Scientist: The target is an HTH hxlR-type domain-containing protein: MKWSELSDNWCPVARTLSVLGDRWTLLILRDCLLGLSRFEQFAESSGMTRHILADRLKRLVEAGILVRNPYSEAPKRYDYILTEKGQELAPALMTLRDWGKKHLPVRRASTS

The starting minibinder is: GPTVLIAAMYRALKNSPRPEDRRLGRLLKRMLRAFAAGDDRRARRIYRRLLRRGTPDQRRDFRYAYRAREWYPPELFREVLREIDR

Predicted starting complex, target first:
């Protein structure tokens, strides 16, 4: 199955993957749920390249999951805020968090 | 990562020319110490103080740092404190 065929799939999970089926996209959503809103914050939090981040934010805005709002004029800066549609993803992301904590714990705590 | 991000939030307050911001930085550091010690109840009390005194932008940073505990273990906050104290 090609990625382009996910958006036209009978399965609603497959259609969800057409928007969210990418490791970077879910991490952006985590950061939004935690209260981050700025491009530089997302980049620092995840370590993704600016090119990937810009592409993923654009796709999330196009999907109506985020809205892009200006918050500064000099230089021009934008906030990326979850819409009501985007907020509906919070329980799913928290379920993934809790599952990961239970089944994929950090094997060794770092003290250095 | 979250360590560098939270440390940067602290440094922005610590290095601010405004005394109010420097006081908020000290309070934020105390919240991080509480999380590092596993004292979530003390951290919550400090968080409420931060929210009462912070600007809207600062409150978003405080919310991120506070809610990070829901996702990350106390070891992260120990790492943050080591980063801040370098």
């Amino acid at each position: 199955m090609k990625w382009s065929e996910l958006s036209d799939n009978w399965c609603p999970v497959a259609r969800t993957l057409s928007v969210l089926g990418d490791r970077w996209t879910l991490l952006i959503l985590r950061d939004c749920l935690l209260g981050l809103s700025r491009f530089e914050q997302f980049a620092e939090s995840s370590g993704m390249t600016r090119h990937i981040l810009a592409d993923r934010l654009k796709r999330l805005v196009e999907a109506g999951i985020l809205v892009r709002n200006p918050y500064s004029e000099a230089p021009k800066r934008y906030d990326y805020i979850l819409t009501e549609k985007g907020q509906e993803l919070a329980p799913a992301l928290m379920t993934l968090r809790d599952w990961g904590k239970k089944h994929l714990p950090v094997r060794r705590a770092s003290t250095s | 990562g979250p360590t560098v991000l939270i440390a940067a939030m602290y440094r922005a307050l610590k290095n601010s020319p405004r005394p109010e911001d420097r006081r908020l930085g000290r309070l934020l550091k105390r919240m991080l110490r509480a999380f590092a010690a596993g004292d979530d109840r003390r951290a919550r009390r400090i968080y409420r103080r931060l929210l009462r005194r912070g600007t809207p932008d600062q409150r978003r940073d405080f919310r991120y740092a506070y809610r990070a505990r829901e996702w990350y273990p106390p070891e992260l906050f120990r790492e943050v404190l080591r980063e801040i104290d370098r």

Every structure and binding effect discussed here is computed rather than measured.

The first mutant carries G1Q and W71Q. The binder's Gly1 hydrogen-bonds to target Glu44, and its Trp71 rests against target Arg30, Leu34, Leu93 and Arg97. What happens to complex formation?

Colleague: It is predicted to be strongly disfavoured, with no reliable pose. Replacing a broad aromatic ring with a polar amide plausibly costs packing, though Gln1 may contribute.

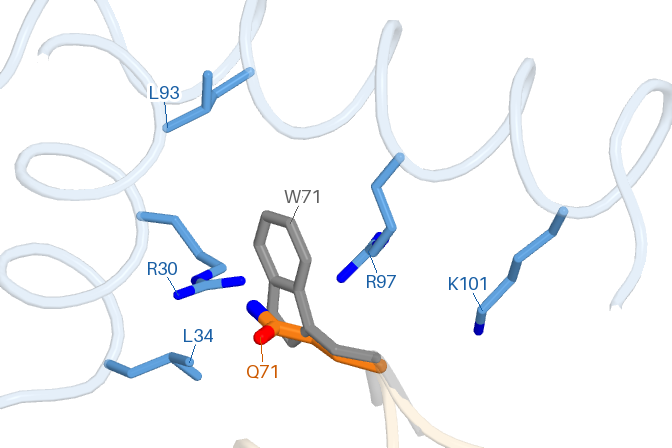
W71Q on the parent's pose, with the old side chain gray, the new one orange, and target Arg30, Leu34, Leu93 and Arg97 blue. Only one of the repeated predictions is pictured each time, with dashes for its possible hydrogen bonds; a bond that most other predictions lack is treated as absent in the text.

Scientist: Would L5M, E70M and W71Q compromise the binder's hold? Leu5 touches target Leu36 and Glu44, while Glu70 forms a salt bridge with target Arg97 and a backbone hydrogen bond to Lys101.

Colleague: Yes, probably severely. No convincing complex emerges. The recurring W71Q is a suspect, but it again has company.

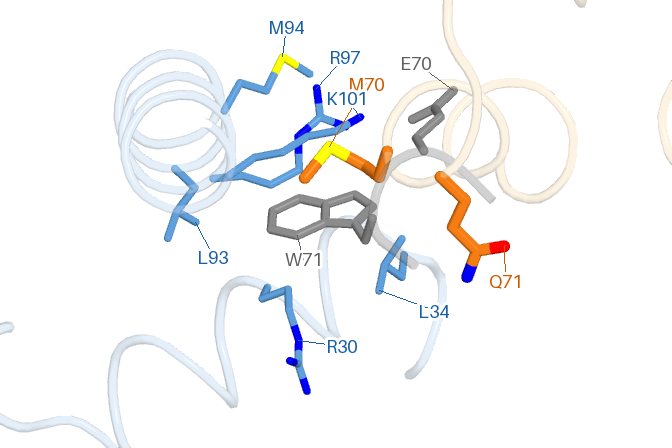
W71Q and E70M near target Leu34, Arg97 and Lys101.

Scientist: I'm tempted to drop P2A with Y72P. Pro2 grazes target Ser45, and Tyr72 hydrogen-bonds to target Arg30. Would I miss a better binder?

Colleague: No, drop it; predicted binding declines sharply, and the binder's placement is uncertain. Proline lacks tyrosine's hydroxyl and restricts the backbone, which could disturb the loop following Trp71.

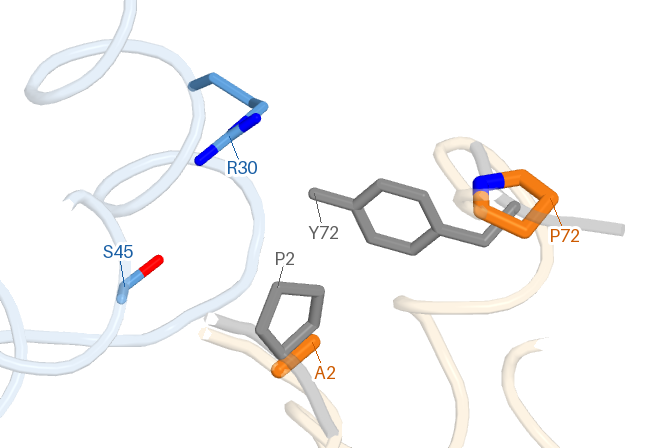
Y72P and P2A with target Arg30 and Ser45.

Scientist: How do R60D, R63F and W71F affect complex formation? Arg60 sits near the like charge of target Arg38, and Arg63 hydrogen-bonds to the backbone of target Leu33.

Colleague: It is predicted to be disfavoured. Without a trustworthy pose, the contacts cannot say which of these helix 4 substitutions matters.

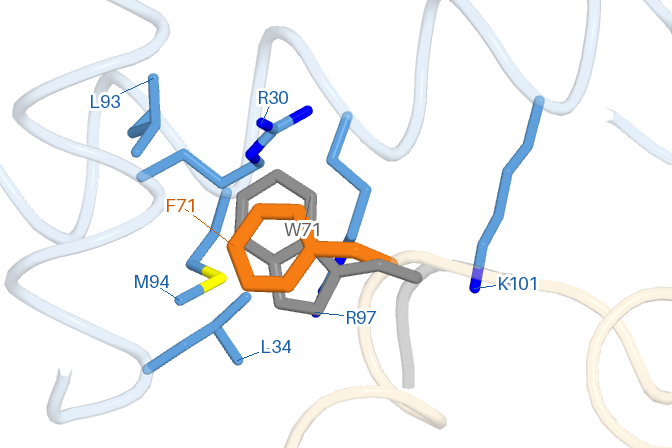
W71F among target Arg30, Leu34, Leu93 and Arg97.

Scientist: Would R60K with R82E loosen the hold? Arg60 neighbours target Arg38, and Arg82 brushes target Thr111.

Colleague: Unlikely; the predicted hold stays about the same, so the parent stands. Lys60 gains a salt bridge with target Asp79 but remains near Arg38, so repulsion presumably persists. Glu82 only skims target Ser112.

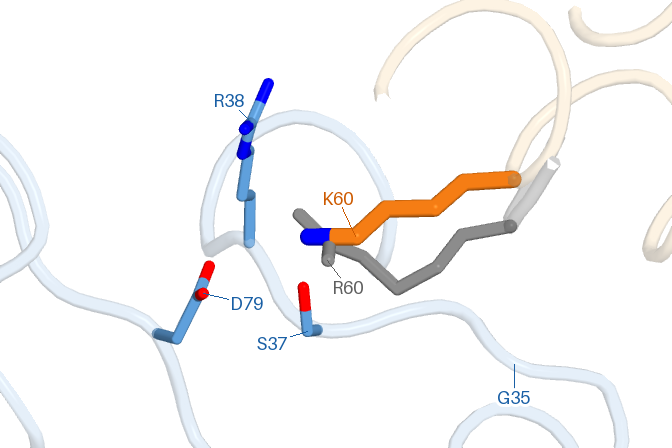
R60K near target Arg38 and Asp79.

Scientist: Would skipping W71F with R82S mean missing an improvement? They alter the ring against target Leu34 and the light touch on target Thr111.

Colleague: No, it is expected to bind about equally. Phe71 nestles against target Arg30, Leu34, Met94 and Arg97, while Ser82 has no lasting contact. Another aromatic ring apparently serves here, pointing to R60D or R63F in the earlier loss.

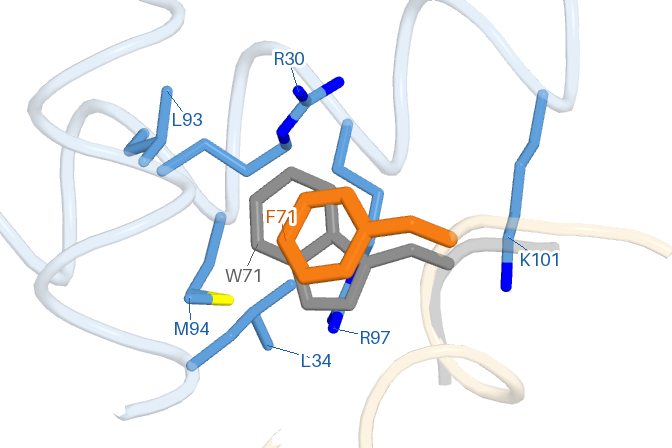
W71F among target Arg30, Leu34, Met94 and Arg97.

Scientist: Predict complex formation for A68W, E70Q and W71T. Ala68 just reaches target Leu34, Glu70 pairs with target Arg97, and Trp71 contacts both those target residues.

Colleague: It is predicted to be heavily disfavoured, with no settled binding mode. Threonine is probably too small to replace the ring, though crowding by Trp68 or the lost charge could also count.

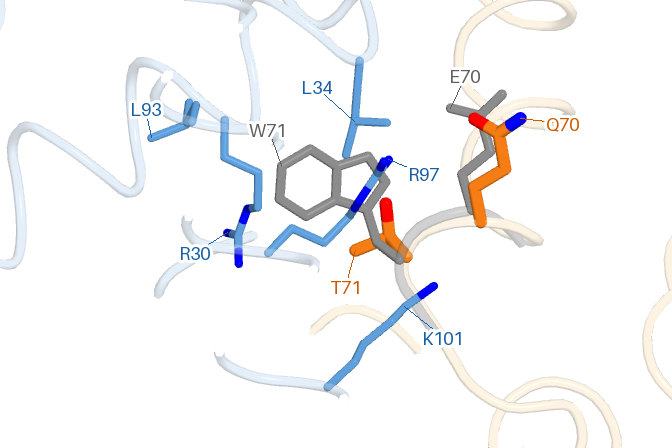
W71T and E70Q on the parent's pose, near target Leu34, Arg97 and Lys101.

Scientist: Would W71D with R82N compromise the hold? Again, Trp71 lies against the target's leucines and arginines, and Arg82 hardly meets its Thr111.

Colleague: Yes, badly, in a prediction that yields no dependable pose. Nearby arginines might seem to invite aspartate, but this patch appears to need nonpolar bulk against the leucines and the arginines' hydrocarbon stems.

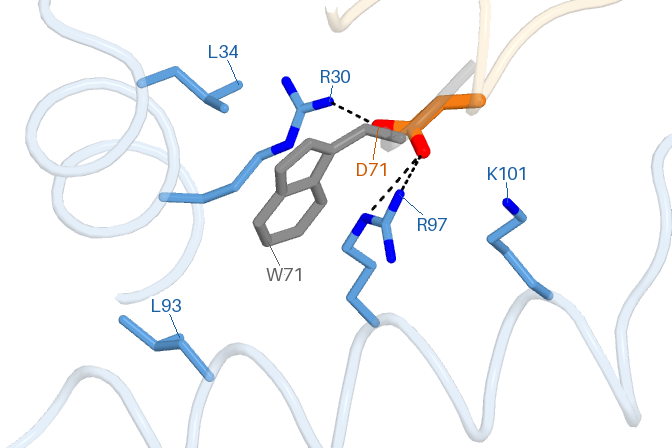
W71D among target Arg30, Leu34, Leu93 and Arg97.

Scientist: Can I leave out G1H with L5Y? Gly1 hydrogen-bonds to target Glu44, and Leu5 leans on target Leu36 and Glu44.

Colleague: You can; predicted binding declines, and no clear docking emerges. Larger side chains may fit poorly beside Glu44, although their separate effects are unknown.

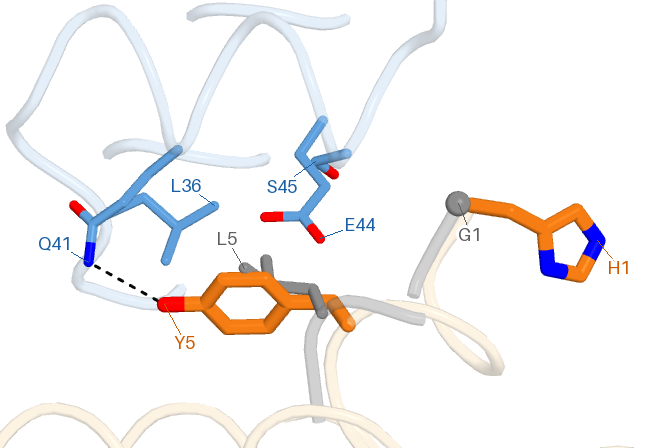
L5Y and G1H near target Leu36 and Glu44.

Scientist: What do R63Y and E75D do to complex formation? Arg63 bonds to the backbone of target Leu33, and Glu75 has no stable target partner.

Colleague: It is predicted to be favoured, and this mutant becomes the parent. Tyr63 lies against target Leu34 and Gly35, while Asp75 grazes target Arg108 and Ala109. The binder's Leu5 loses target Leu36, and its Arg67 gives up a hydrogen bond to target Leu33 and nears target Arg97. Aromatic packing may outweigh those costs, but R63Y is not isolated.

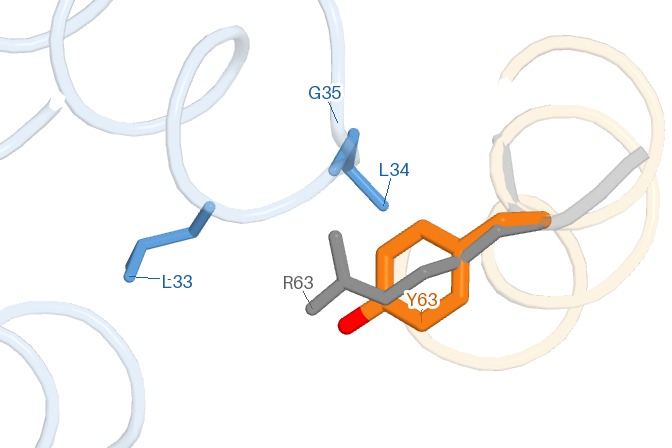
R63Y beside target Leu33, Leu34 and Gly35.

Scientist: Would D57H with R67F weaken the hold? Asp57 forms a salt bridge with target Arg38, and Arg67 touches target Leu34 close to the positive Arg97.

Colleague: Unlikely; the hold is predicted to tighten, and both carry forward. His57 contacts target Tyr71 and Asp79, hydrogen-bonding to the latter, while Phe67 only brushes Leu34. The binder's Asp61 now pairs with Arg38, and its Arg60 pairs with Asp79 and replaces Tyr63 against target Gly35. Better charge matching is a plausible reason, since the like-charge encounters at Arg38 and Arg97 disappear.

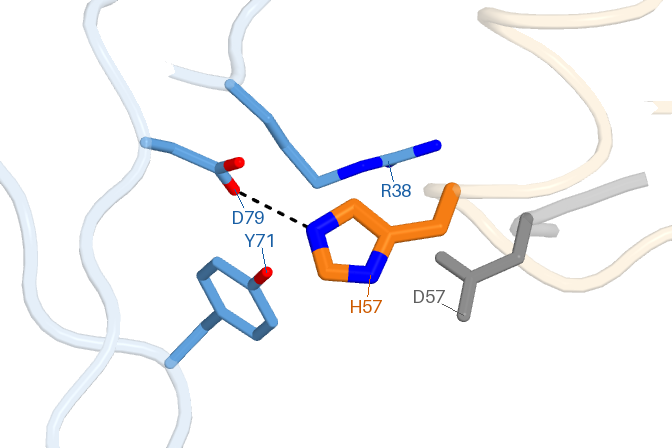
D57H with target Arg38, Tyr71 and Asp79.

Scientist: Would I lose anything by dropping R49E with P73V? Arg49 makes no regular target contact, and Pro73 lightly touches target Val106.

Colleague: No, drop it; modelled binding declines. Neither new residue engages the target steadily, and the binder's His57, Trp71 and Tyr72 actually gain packing, so the contacts don't explain the loss.

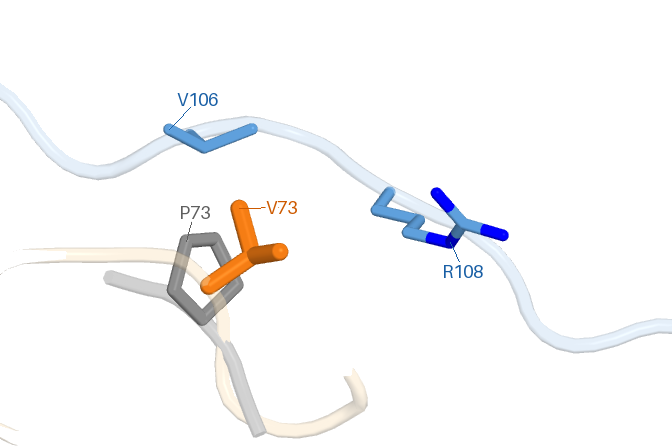
P73V near target Val106 and Arg108.

Scientist: How does the complex fare with L5Y, E70Y and Y72L? Leu5 now sits against target Gln41, Glu44 and Ser45, Glu70 engages target Arg97 and Lys101, and Tyr72 bonds to target Arg30.

Colleague: Its formation is predicted to be strongly disfavoured, leaving no credible pose. Leucine's side chain cannot hydrogen-bond, and Tyr5 may be too bulky. Both ideas fit earlier mutants, but neither is established.

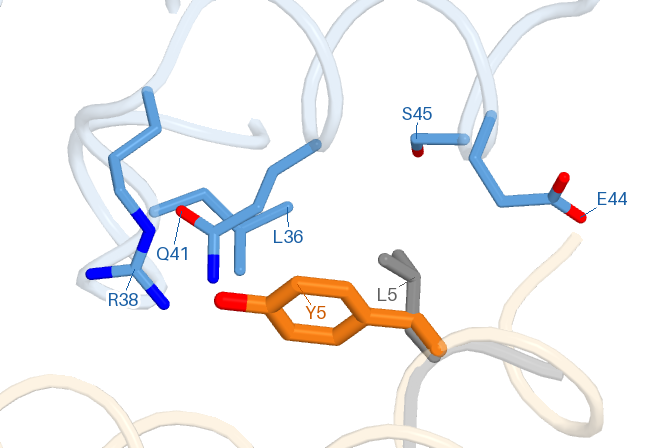
L5Y on the parent's pose, beside target Gln41, Glu44 and Ser45.

Scientist: Would L51Q, E70D and P74L compromise the hold? Of the old residues, only Glu70 consistently meets the target, at Arg97 and Lys101.

Colleague: Unlikely; the computed hold tightens, making this the parent. The shorter Asp70 keeps the backbone hydrogen bond to Lys101 but loses the Arg97 salt bridge, and Gln51 and Leu74 make no persistent contact. That bridge seems dispensable, though the contacts leave the gain unexplained.

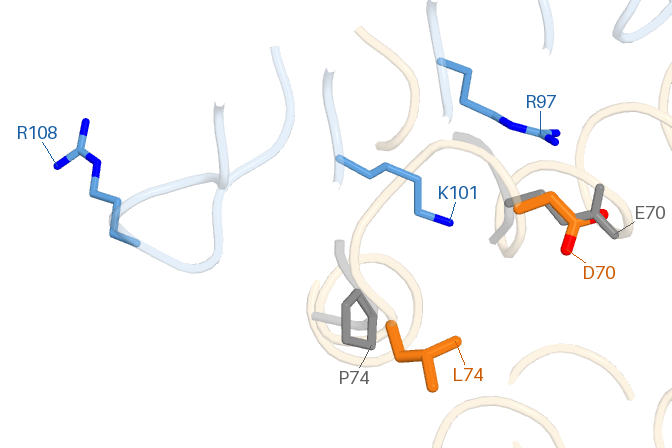
E70D and P74L with target Arg97, Lys101 and Arg108.

Scientist: If I drop Y63W with E79Y, do I miss a better binder? Tyr63 rests on target Leu34, and the binder's Glu79 skims target Thr111.

Colleague: No; binding is expected to decline. Yet Trp63 keeps Leu34 and hydrogen-bonds to the backbone of target Leu33, while Tyr79 settles against Thr111. These added contacts offer no explanation for the decline.

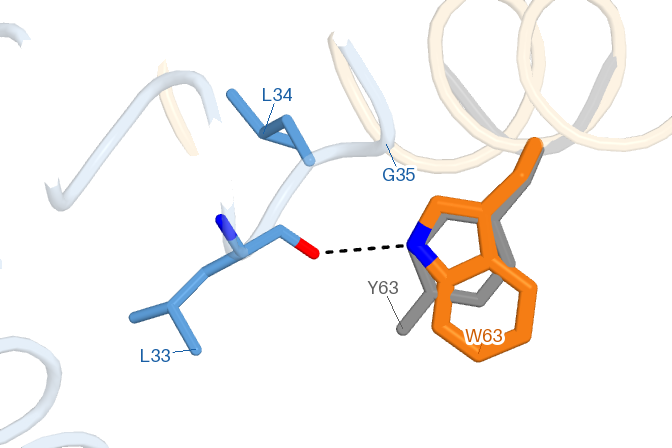
Y63W beside target Leu33, Leu34 and Gly35.

Scientist: Predict complex formation for L5A, Y64F and F67A. Leu5 contacts target Gln41, Glu44 and Ser45. Tyr64 covers target Leu34 and Leu36 and shares a backbone hydrogen bond with Leu34, which Phe67 grazes.

Colleague: It is predicted to be greatly disfavoured. Phe64 and Ala67 preserve their contacts, but Ala5 retains only Ser45. The binder's Gly1 loses a hydrogen bond to Glu44 and gains one with Ser45, and its Trp71 adds target Leu33. Poorer packing by helix 1 may be responsible, though the other substitutions cannot be cleared.

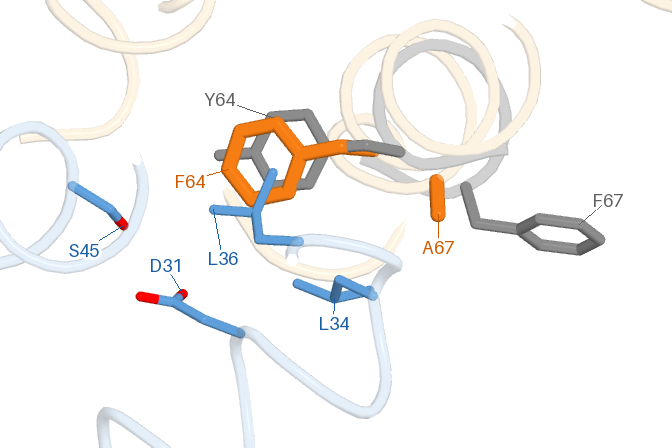
Y64F and F67A near target Leu34 and Leu36.

Scientist: Which design comes out best overall?

Colleague: The one carrying L51Q, D57H, R63Y, R67F, E70D, P74L and E75D, predicted to bind far better than the start, with a confidently modelled interface: GPTVLIAAMYRALKNSPRPEDRRLGRLLKRMLRAFAAGDDRRARRIYRRLQRRGTPHQRRDFYYAYFARDWYPLDLFREVLREIDR

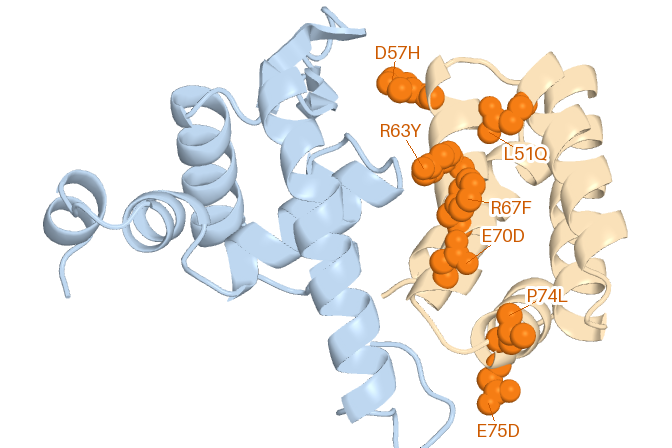
The final complex, with the target pale blue, the binder pale orange and side chains that differ from the start as orange spheres.

Scientist: What does this target want from a binder?

Colleague: The predictions favour aromatic side chains around target Leu34, supplied by the binder's Tyr63, Tyr64 and Trp71, with phenylalanine tolerated at 71. Beside them, they favour matched polar partners: His57 and Arg60 for target Asp79, and Asp61 for target Arg38 and Gln41. At the binder's N-terminus, they favour Gly1 hydrogen-bonding to target Glu44, with aliphatic Val4 and Leu5 packed against it. Tyr72 supplies a hydrogen bond to target Arg30, and Asp70 a backbone bond to target Lys101.

Because the substitutions come in groups, individual effects remain inferences. Still, the predictions argue against small or polar residues at binder position 71, alanine or tyrosine at 5, proline or leucine at 72, and unpaired positive charges facing the target's arginines.